# Mutating an antibody Fv against a Streptomyces copper-binding protein

The target is a putative copper-binding protein from Streptomyces, possibly a single domain of it.

Target sequence: MIEGFRFVPQSVTVSVGDSVRWINNDNADHTTTSDGPSWDSGVLTPGRSFTRVFATRGTFTYHCAIHPSMTGTITVQ

Starting Fv: VH: QVQLQQPGAELVKPGASVRLSCKASGYTFTDYLIYWVRQRPGQGLQSIGGINTDDDEKNFNERFKTKATLTVDKSSSIAYLQLNSLTSEDSAVYYCTRMGSIEAGSYRIYWGQGTLVTVSA VL: DIQMTQTTSSLSASLGDRVTISCRASQDISNSLNWYQQKPDGTVKLLIYYASRLYSGVSSRFSGSGSGTDYSLTIKNLEQEDIATYFCQQKSNVPLTFGGGTKLEIK

The predicted pose of the binder on its target:
Amino acid sequence: MIEGFRFVPQSVTVSVGDSVRWINNDNADHTTTSDGPSWDSGVLTPGRSFTRVFATRGTFTYHCAIHPSMTGTITVQ
Amino acid sequence: QVQLQQPGAELVKPGASVRLSCKASGYTFTDYLIYWVRQRPGQGLQSIGGINTDDDEKNFNERFKTKATLTVDKSSSIAYLQLNSLTSEDSAVYYCTRMGSIEAGSYRIYWGQGTLVTVSA
Amino acid sequence: DIQMTQTTSSLSASLGDRVTISCRASQDISNSLNWYQQKPDGTVKLLIYYASRLYSGVSSRFSGSGSGTDYSLTIKNLEQEDIATYFCQQKSNVPLTFGGGTKLEIK
């Protein structure tokens, strides 16, 4: 969930093979962009979503490319 | 309404191959991993392997690396399990399952109804 | 590969009982464990994910606990509809593997 210029929840734990879906519930544009090379949703206008499979164990930090202080973490264990 | 549709049964001869289908509907096919599981009569669930439907990355239980092949048809939203060199030991129900996702605190996993494969001379 | 062991293959209990089904992993799986119910007709349903989280629409009579290598599924106030085989599955590393199952019968 993207809401109030934040990723909610900011930290998410999933199991190997699960997907994560981000939905933009703000009236502003946002992205979900990996701090590494892994993914970039591109611009998500209000109401749009992005979904990604997490098939490998690890800790993956990410941010909004438009609002760089918006950060989040996906832990796959 | 998410569905994973599998044929009910397949009858095959020893030594032959079979390709089992899993038709996905009600969601974006490339957003979720498809995993395959078999269950021999009176026995527990055995993991075969899974396929990332977006990039075709696969993983296999070691026991099935040469027995099984996993593919997808993205345009038709169908996952396939091909089983080679069938023996009576391969007679089982074969399930496909869609792995879960986290969205807005929700988590969902779906299973197909299974395909009964009978290997008989 | 991570081996999952359910040492009890069959369990018999009475209506209204509380039963506990155990599952042990061959290595630490960091709570990445699911519990499934398979009815006699072959239908499989998720009950618990990530060791202790109740799946949507599943009765609160079901609960999961454990950590590291040792995990449990608890069923309170046993009902007739709970006749099934219960499987654990680890999702910590590929291949994703299952326990052998515990068949629950009602006396």

The site covers the target's strands around Thr13–Arg21 and Thr51–Val53, plus loop residues including Val16, Arg57 and Gln77. Numbering is sequential along each chain. Antibody residues are marked VH or VL, and unmarked residues are the target's. Every structure and binding outcome here is computed, with nothing measured. Each mutant is compared with the baseline, the best design so far.

## 1. VH Tyr32Arg/Leu33Tyr

VH Tyr32Arg/Leu33Tyr probably impairs binding severely. In the baseline, these CDR-H1 residues rest against Ser19 and Val53, respectively. The mutant cannot be placed reliably on the target, so neither mutation can be singled out.

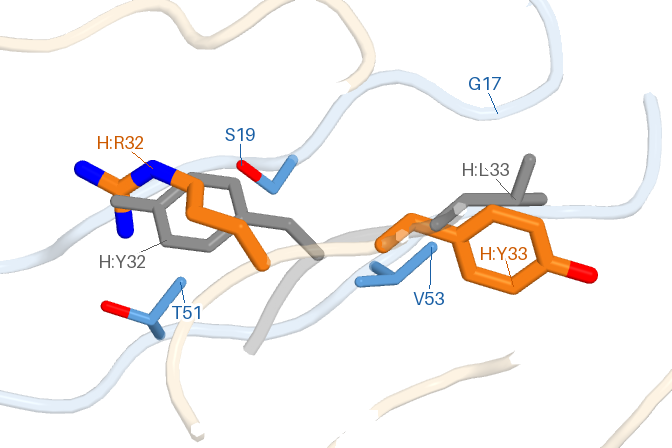
VH Tyr32Arg/Leu33Tyr near Ser19 and Val53, with old side chains gray, new ones orange and target residues blue. Dashes in these pictures mark polar contacts in a single prediction; the description keeps to bonds found in a majority of the models.

## 2. VL Val94Trp

Predicted affinity after VL Val94Trp is greatly improved. This CDR-L3 valine only grazes Val16, whereas tryptophan covers Val16, Gly17 and Ala55 and hydrogen-bonds to the Ala55 backbone. The indole seems well suited, offering a broad nonpolar face and an NH donor. This mutant becomes the baseline.

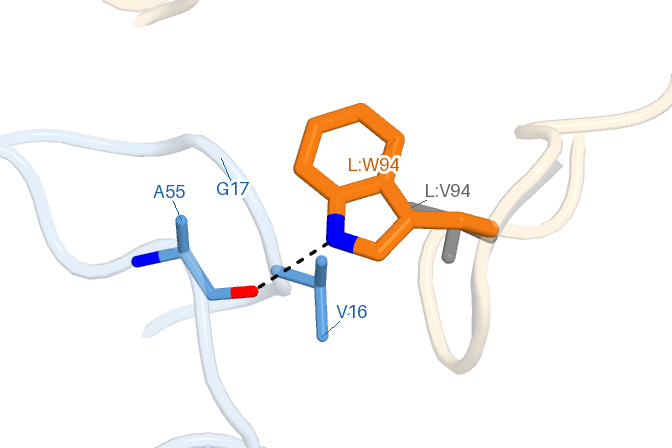
VL Val94Trp beside Val16, Gly17 and Ala55.

## 3. VH Gly100Leu

Engineered into the baseline, VH Gly100Leu is predicted to loosen binding sharply. The CDR-H3 glycine hydrogen-bonds through its backbone to Asp18 and the Ser19 main chain. With leucine, no dependable pose emerges. So close an approach may leave no room for a side chain.

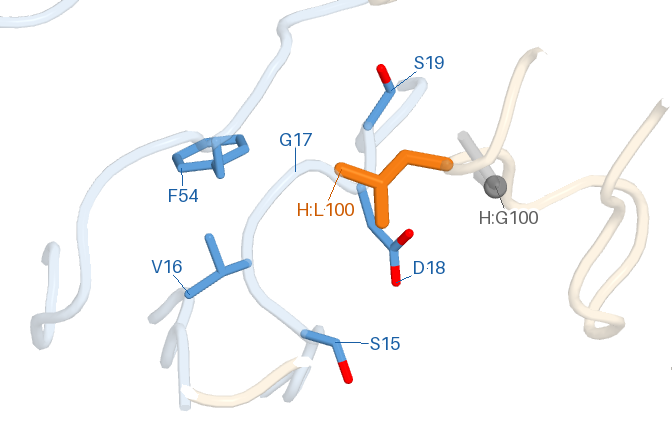
VH Gly100Leu laid onto the baseline pose, near Gly17, Asp18 and Ser19.

## 4. VH Tyr32Phe with VL Ser32Phe

Under VH Tyr32Phe and VL Ser32Phe, modelled binding is far worse. VH Phe32 keeps the Ser19 contact. In CDR-L1, VL Phe32 trades hydrogen bonds to Ser15 and the Gln77 backbone for packing against Thr13–Ser15 and Gln77. VL Ser30, Tyr50 and Ser92 also lose interactions with Gln77. Disruption of this polar network is a plausible cause, though neither mutation is tested alone.

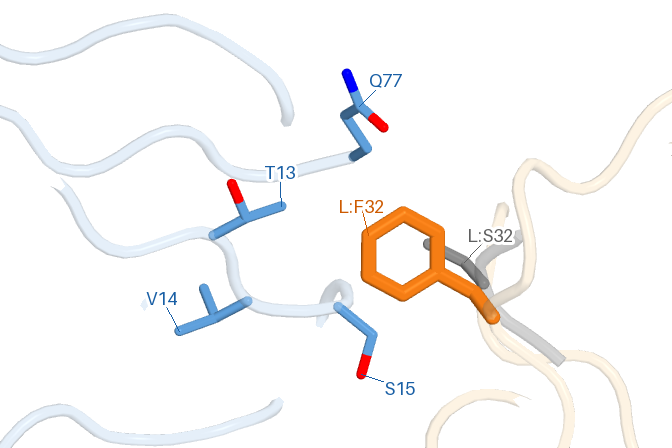
VL Ser32Phe beside Thr13, Val14, Ser15 and Gln77.

## 5. VL Ser32Tyr/Lys91His

VL Ser32Tyr/Lys91His probably weakens binding drastically. Baseline VL Lys91, in CDR-L3, touches Ser15, bonds backbone to backbone with Val16 and forms a salt bridge with Asp18. Histidine is shorter and mostly neutral, while tyrosine replaces the small serine that bonds to Ser15 and Gln77. Either could explain why the mutant has no trustworthy pose.

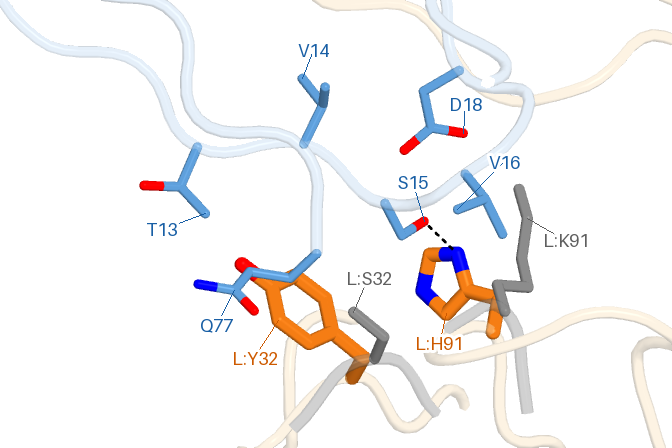
VL Ser32Tyr/Lys91His near Ser15, Val16, Asp18 and Gln77.

## 6. VH Asp31Gln

Computed affinity after VH Asp31Gln is essentially unchanged. Both residues lie against Thr51 and hydrogen-bond to Ser19 through their backbone, suggesting that this CDR-H1 position needs no negative charge. The baseline keeps aspartate.

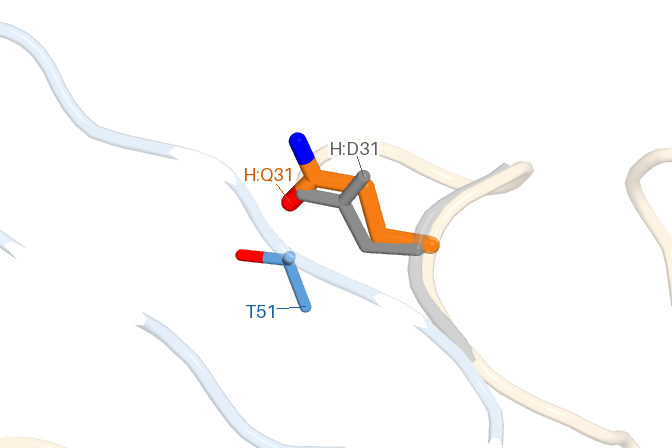
VH Asp31Gln beside Thr51.

## 7. VL Trp94Arg

Introduced into the baseline, VL Trp94Arg is expected to loosen binding greatly. Arginine retains Val16 but loses Gly17 and Ala55, including the hydrogen bond, and VH Asn52 leaves Val53. As valine also does poorly, the patch appears to want a broad ring that a flexible, charged chain cannot replace.

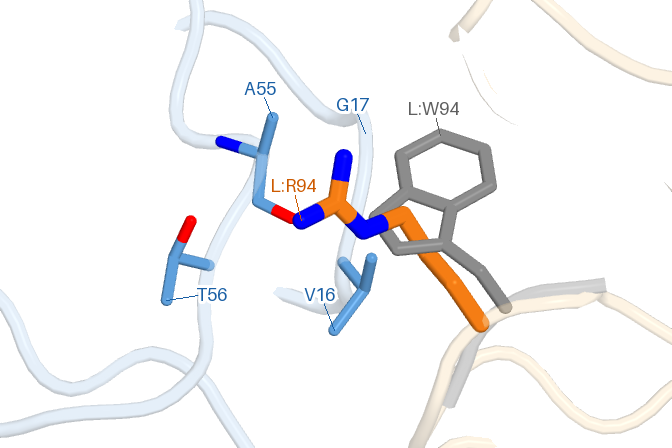
VL Trp94Arg near Val16, Gly17 and Ala55.

## 8. VH Glu103Ser with VL Ser32Asn

Under VH Glu103Ser and VL Ser32Asn, predicted binding is much worse. Serine cannot reproduce the CDR-H3 glutamate's salt bridge with Arg21, and asparagine, though polar, may fit poorly between Ser15 and Gln77. The mutant's placement is uncertain, and the two effects cannot be separated.

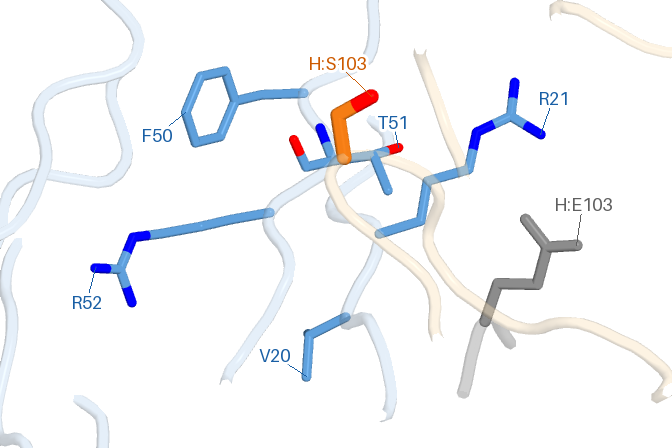
VH Glu103Ser laid onto the baseline pose, near Val20, Arg21 and Thr51.

## 9. VH Tyr32Trp

VH Tyr32Trp probably impairs binding. Tryptophan keeps Ser19 and adds Thr51, but VH Ile102 loses Val14 and the salt bridge from VH Glu103 to Arg21 disappears. The larger ring may disturb CDR-H3, costing more than it gains locally.

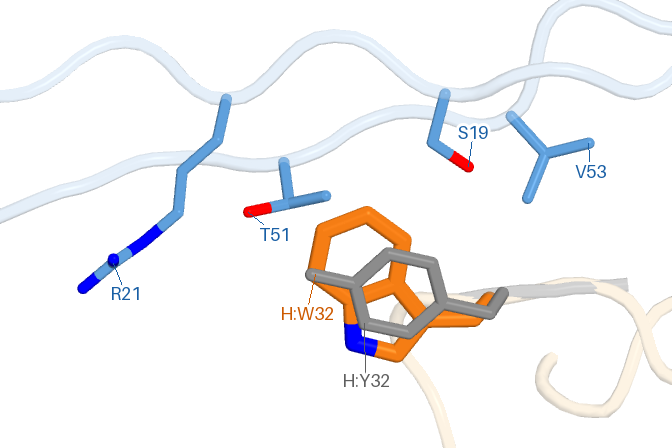
VH Tyr32Trp near Ser19, Arg21 and Thr51.

## 10. VH Ile102Asn with VL Asn93Ser

Modelled affinity after VH Ile102Asn and VL Asn93Ser is sharply reduced. The isoleucine contacts Val14 and pairs with the backbones of Ser19 and Arg21. Its replacement touches Val12 and keeps only the Ser19 pairing. VL residue 93 swaps a faint contact with Arg57 for one with Val16. The pose shifts, separating VH Asn52 from Val53 and VL Leu96 from Val16. Weaker CDR-H3 anchoring may be responsible, though the mutations are not isolated.

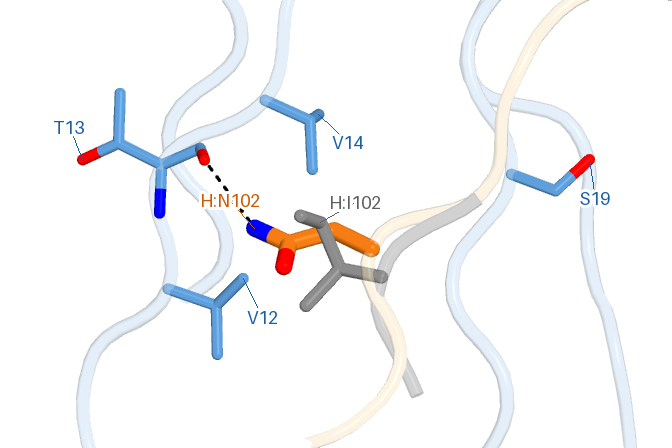
VH Ile102Asn near Val12, Val14 and Ser19.

## 11. VH Asn52Asp with VL Ser92His

Built into the baseline, VH Asn52Asp and VL Ser92His are predicted to tighten binding. Histidine preserves the serine's bond to the Gln77 backbone, leans against Gln77 and Arg57, and adds a backbone hydrogen bond to Arg57. VL Asn93 now bonds to Arg57 too. Meanwhile, VH residue 52 in CDR-H2 eases away from Val53, VL Tyr50 loses its Gln77 hydrogen bond, and VL Leu96 leaves Val16. Engaging Arg57 may outweigh these losses, but credit belongs to the pair, and both carry forward.

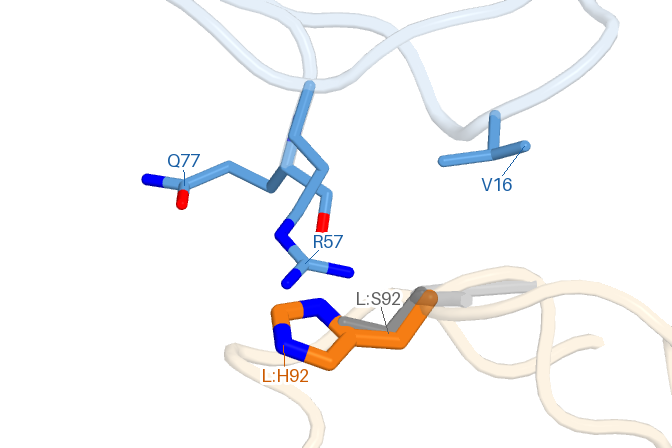
VL Ser92His near Val16, Arg57 and Gln77.

## 12. VH Asp31Leu/Tyr32Leu

Under VH Asp31Leu/Tyr32Leu, computed binding is worse. VH Leu31 keeps Thr51 but loses the backbone bond to Ser19. VH Leu32 only brushes Ser19 and Val53, whereas tyrosine sits against Ser19 and Thr51. VH Ser101 also loses Ser19, so the pair seems to slacken the hold on that strand.

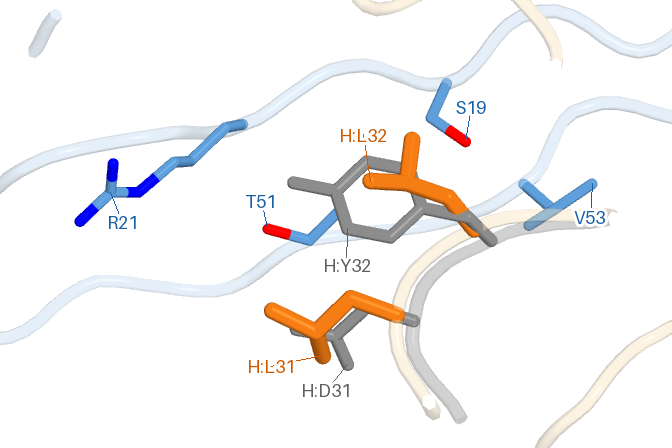
VH Asp31Leu/Tyr32Leu near Ser19, Thr51 and Val53.

## 13. VL Ser30Pro

VL Ser30Pro probably makes little difference to binding. The CDR-L1 serine's contact with Gln77 fades with proline, suggesting that it contributes little. The baseline keeps serine.

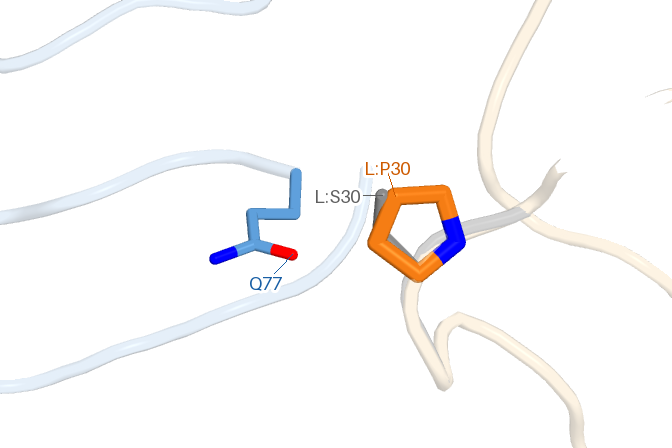
VL Ser30Pro near Gln77.

## 14. VH Asp31Gly

Predicted affinity after VH Asp31Gly is improved. Glycine gives up Thr51, retains the Ser19 bond and gains a main-chain hydrogen bond with Val53. VH Asp52 settles against Val53, while VH Met99 loses Gly17. Since glutamine changes little here, the gain may come from a closer backbone approach once the side chain is gone. This mutant becomes the baseline.

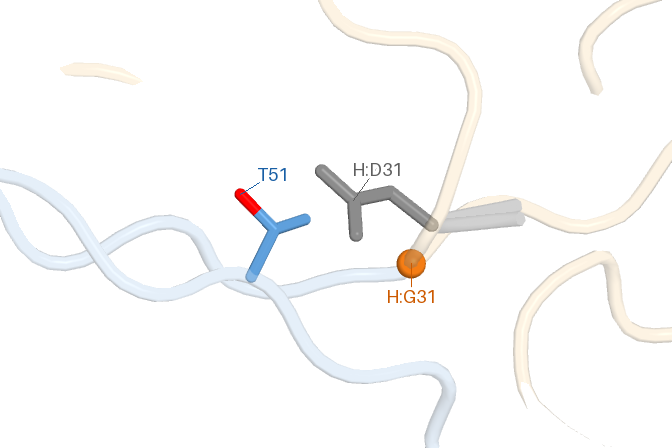
VH Asp31Gly near Thr51.

## 15. VH Tyr107Thr with VL Ile29Phe

Added to the baseline, VH Tyr107Thr and VL Ile29Phe are expected to loosen binding markedly. The CDR-H3 tyrosine rests against Asp18 and hydrogen-bonds to it, while the isoleucine just skims Gln77. Neither replacement makes lasting contact, although VH Ile102 gains Val12 and Val14. Threonine is likely too short to reach Asp18, but phenylalanine may also unsettle CDR-L1.

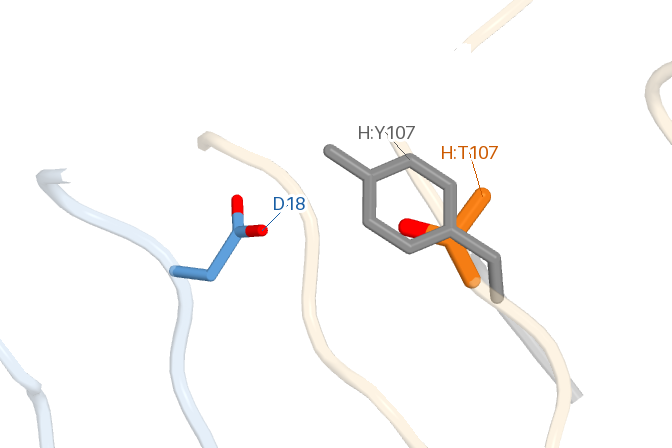
VH Tyr107Thr near Asp18.

## The best design and what the target wants

The best design is mutant 14, carrying VH Asp31Gly/Asn52Asp and VL Ser92His/Val94Trp. Its interface is confidently modelled, and its predicted binding is far better than the starting Fv's.

Final Fv: VH: QVQLQQPGAELVKPGASVRLSCKASGYTFTGYLIYWVRQRPGQGLQSIGGIDTDDDEKNFNERFKTKATLTVDKSSSIAYLQLNSLTSEDSAVYYCTRMGSIEAGSYRIYWGQGTLVTVSA VL: DIQMTQTTSSLSASLGDRVTISCRASQDISNSLNWYQQKPDGTVKLLIYYASRLYSGVSSRFSGSGSGTDYSLTIKNLEQEDIATYFCQQKHNWPLTFGGGTKLEIK

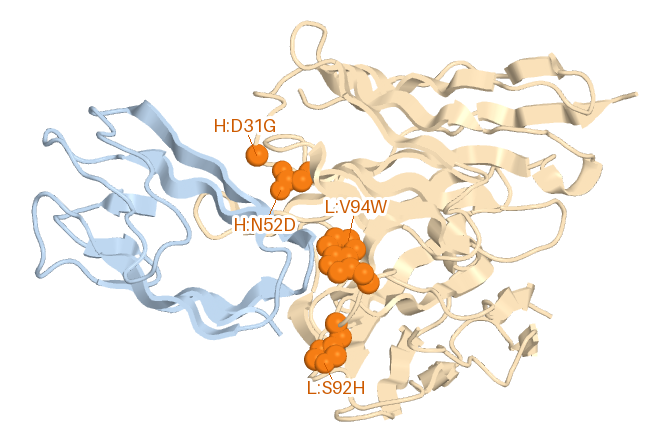
The final complex, with the target pale blue, the Fv pale orange and side chains that differ from the start as orange spheres.

The predictions favor close backbone contact with Ser19, Arg21 and Val53, made by glycines at VH 31 and 100 and by VH Ile102. They favor tryptophan at VL 94 over the Val16, Gly17 and Ala55 patch, and tyrosine at VH 32 beside Ser19 and Thr51.

Evidence from paired mutations is less direct. It supports histidine at VL 92 against Arg57, together with VH Asp52, and a small hydroxyl at VL 32 for Ser15 and Gln77. It also favors keeping polar partners for the target's charges: VL Lys91 and VH Tyr107 for Asp18, and VH Glu103 for Arg21.

VL 30 appears tolerant. The predictions argue against bulk at VH 100 or VL 32, a larger ring at VH 32, arginine at VL 94, and extra packing gained at the expense of existing hydrogen bonds or salt bridges.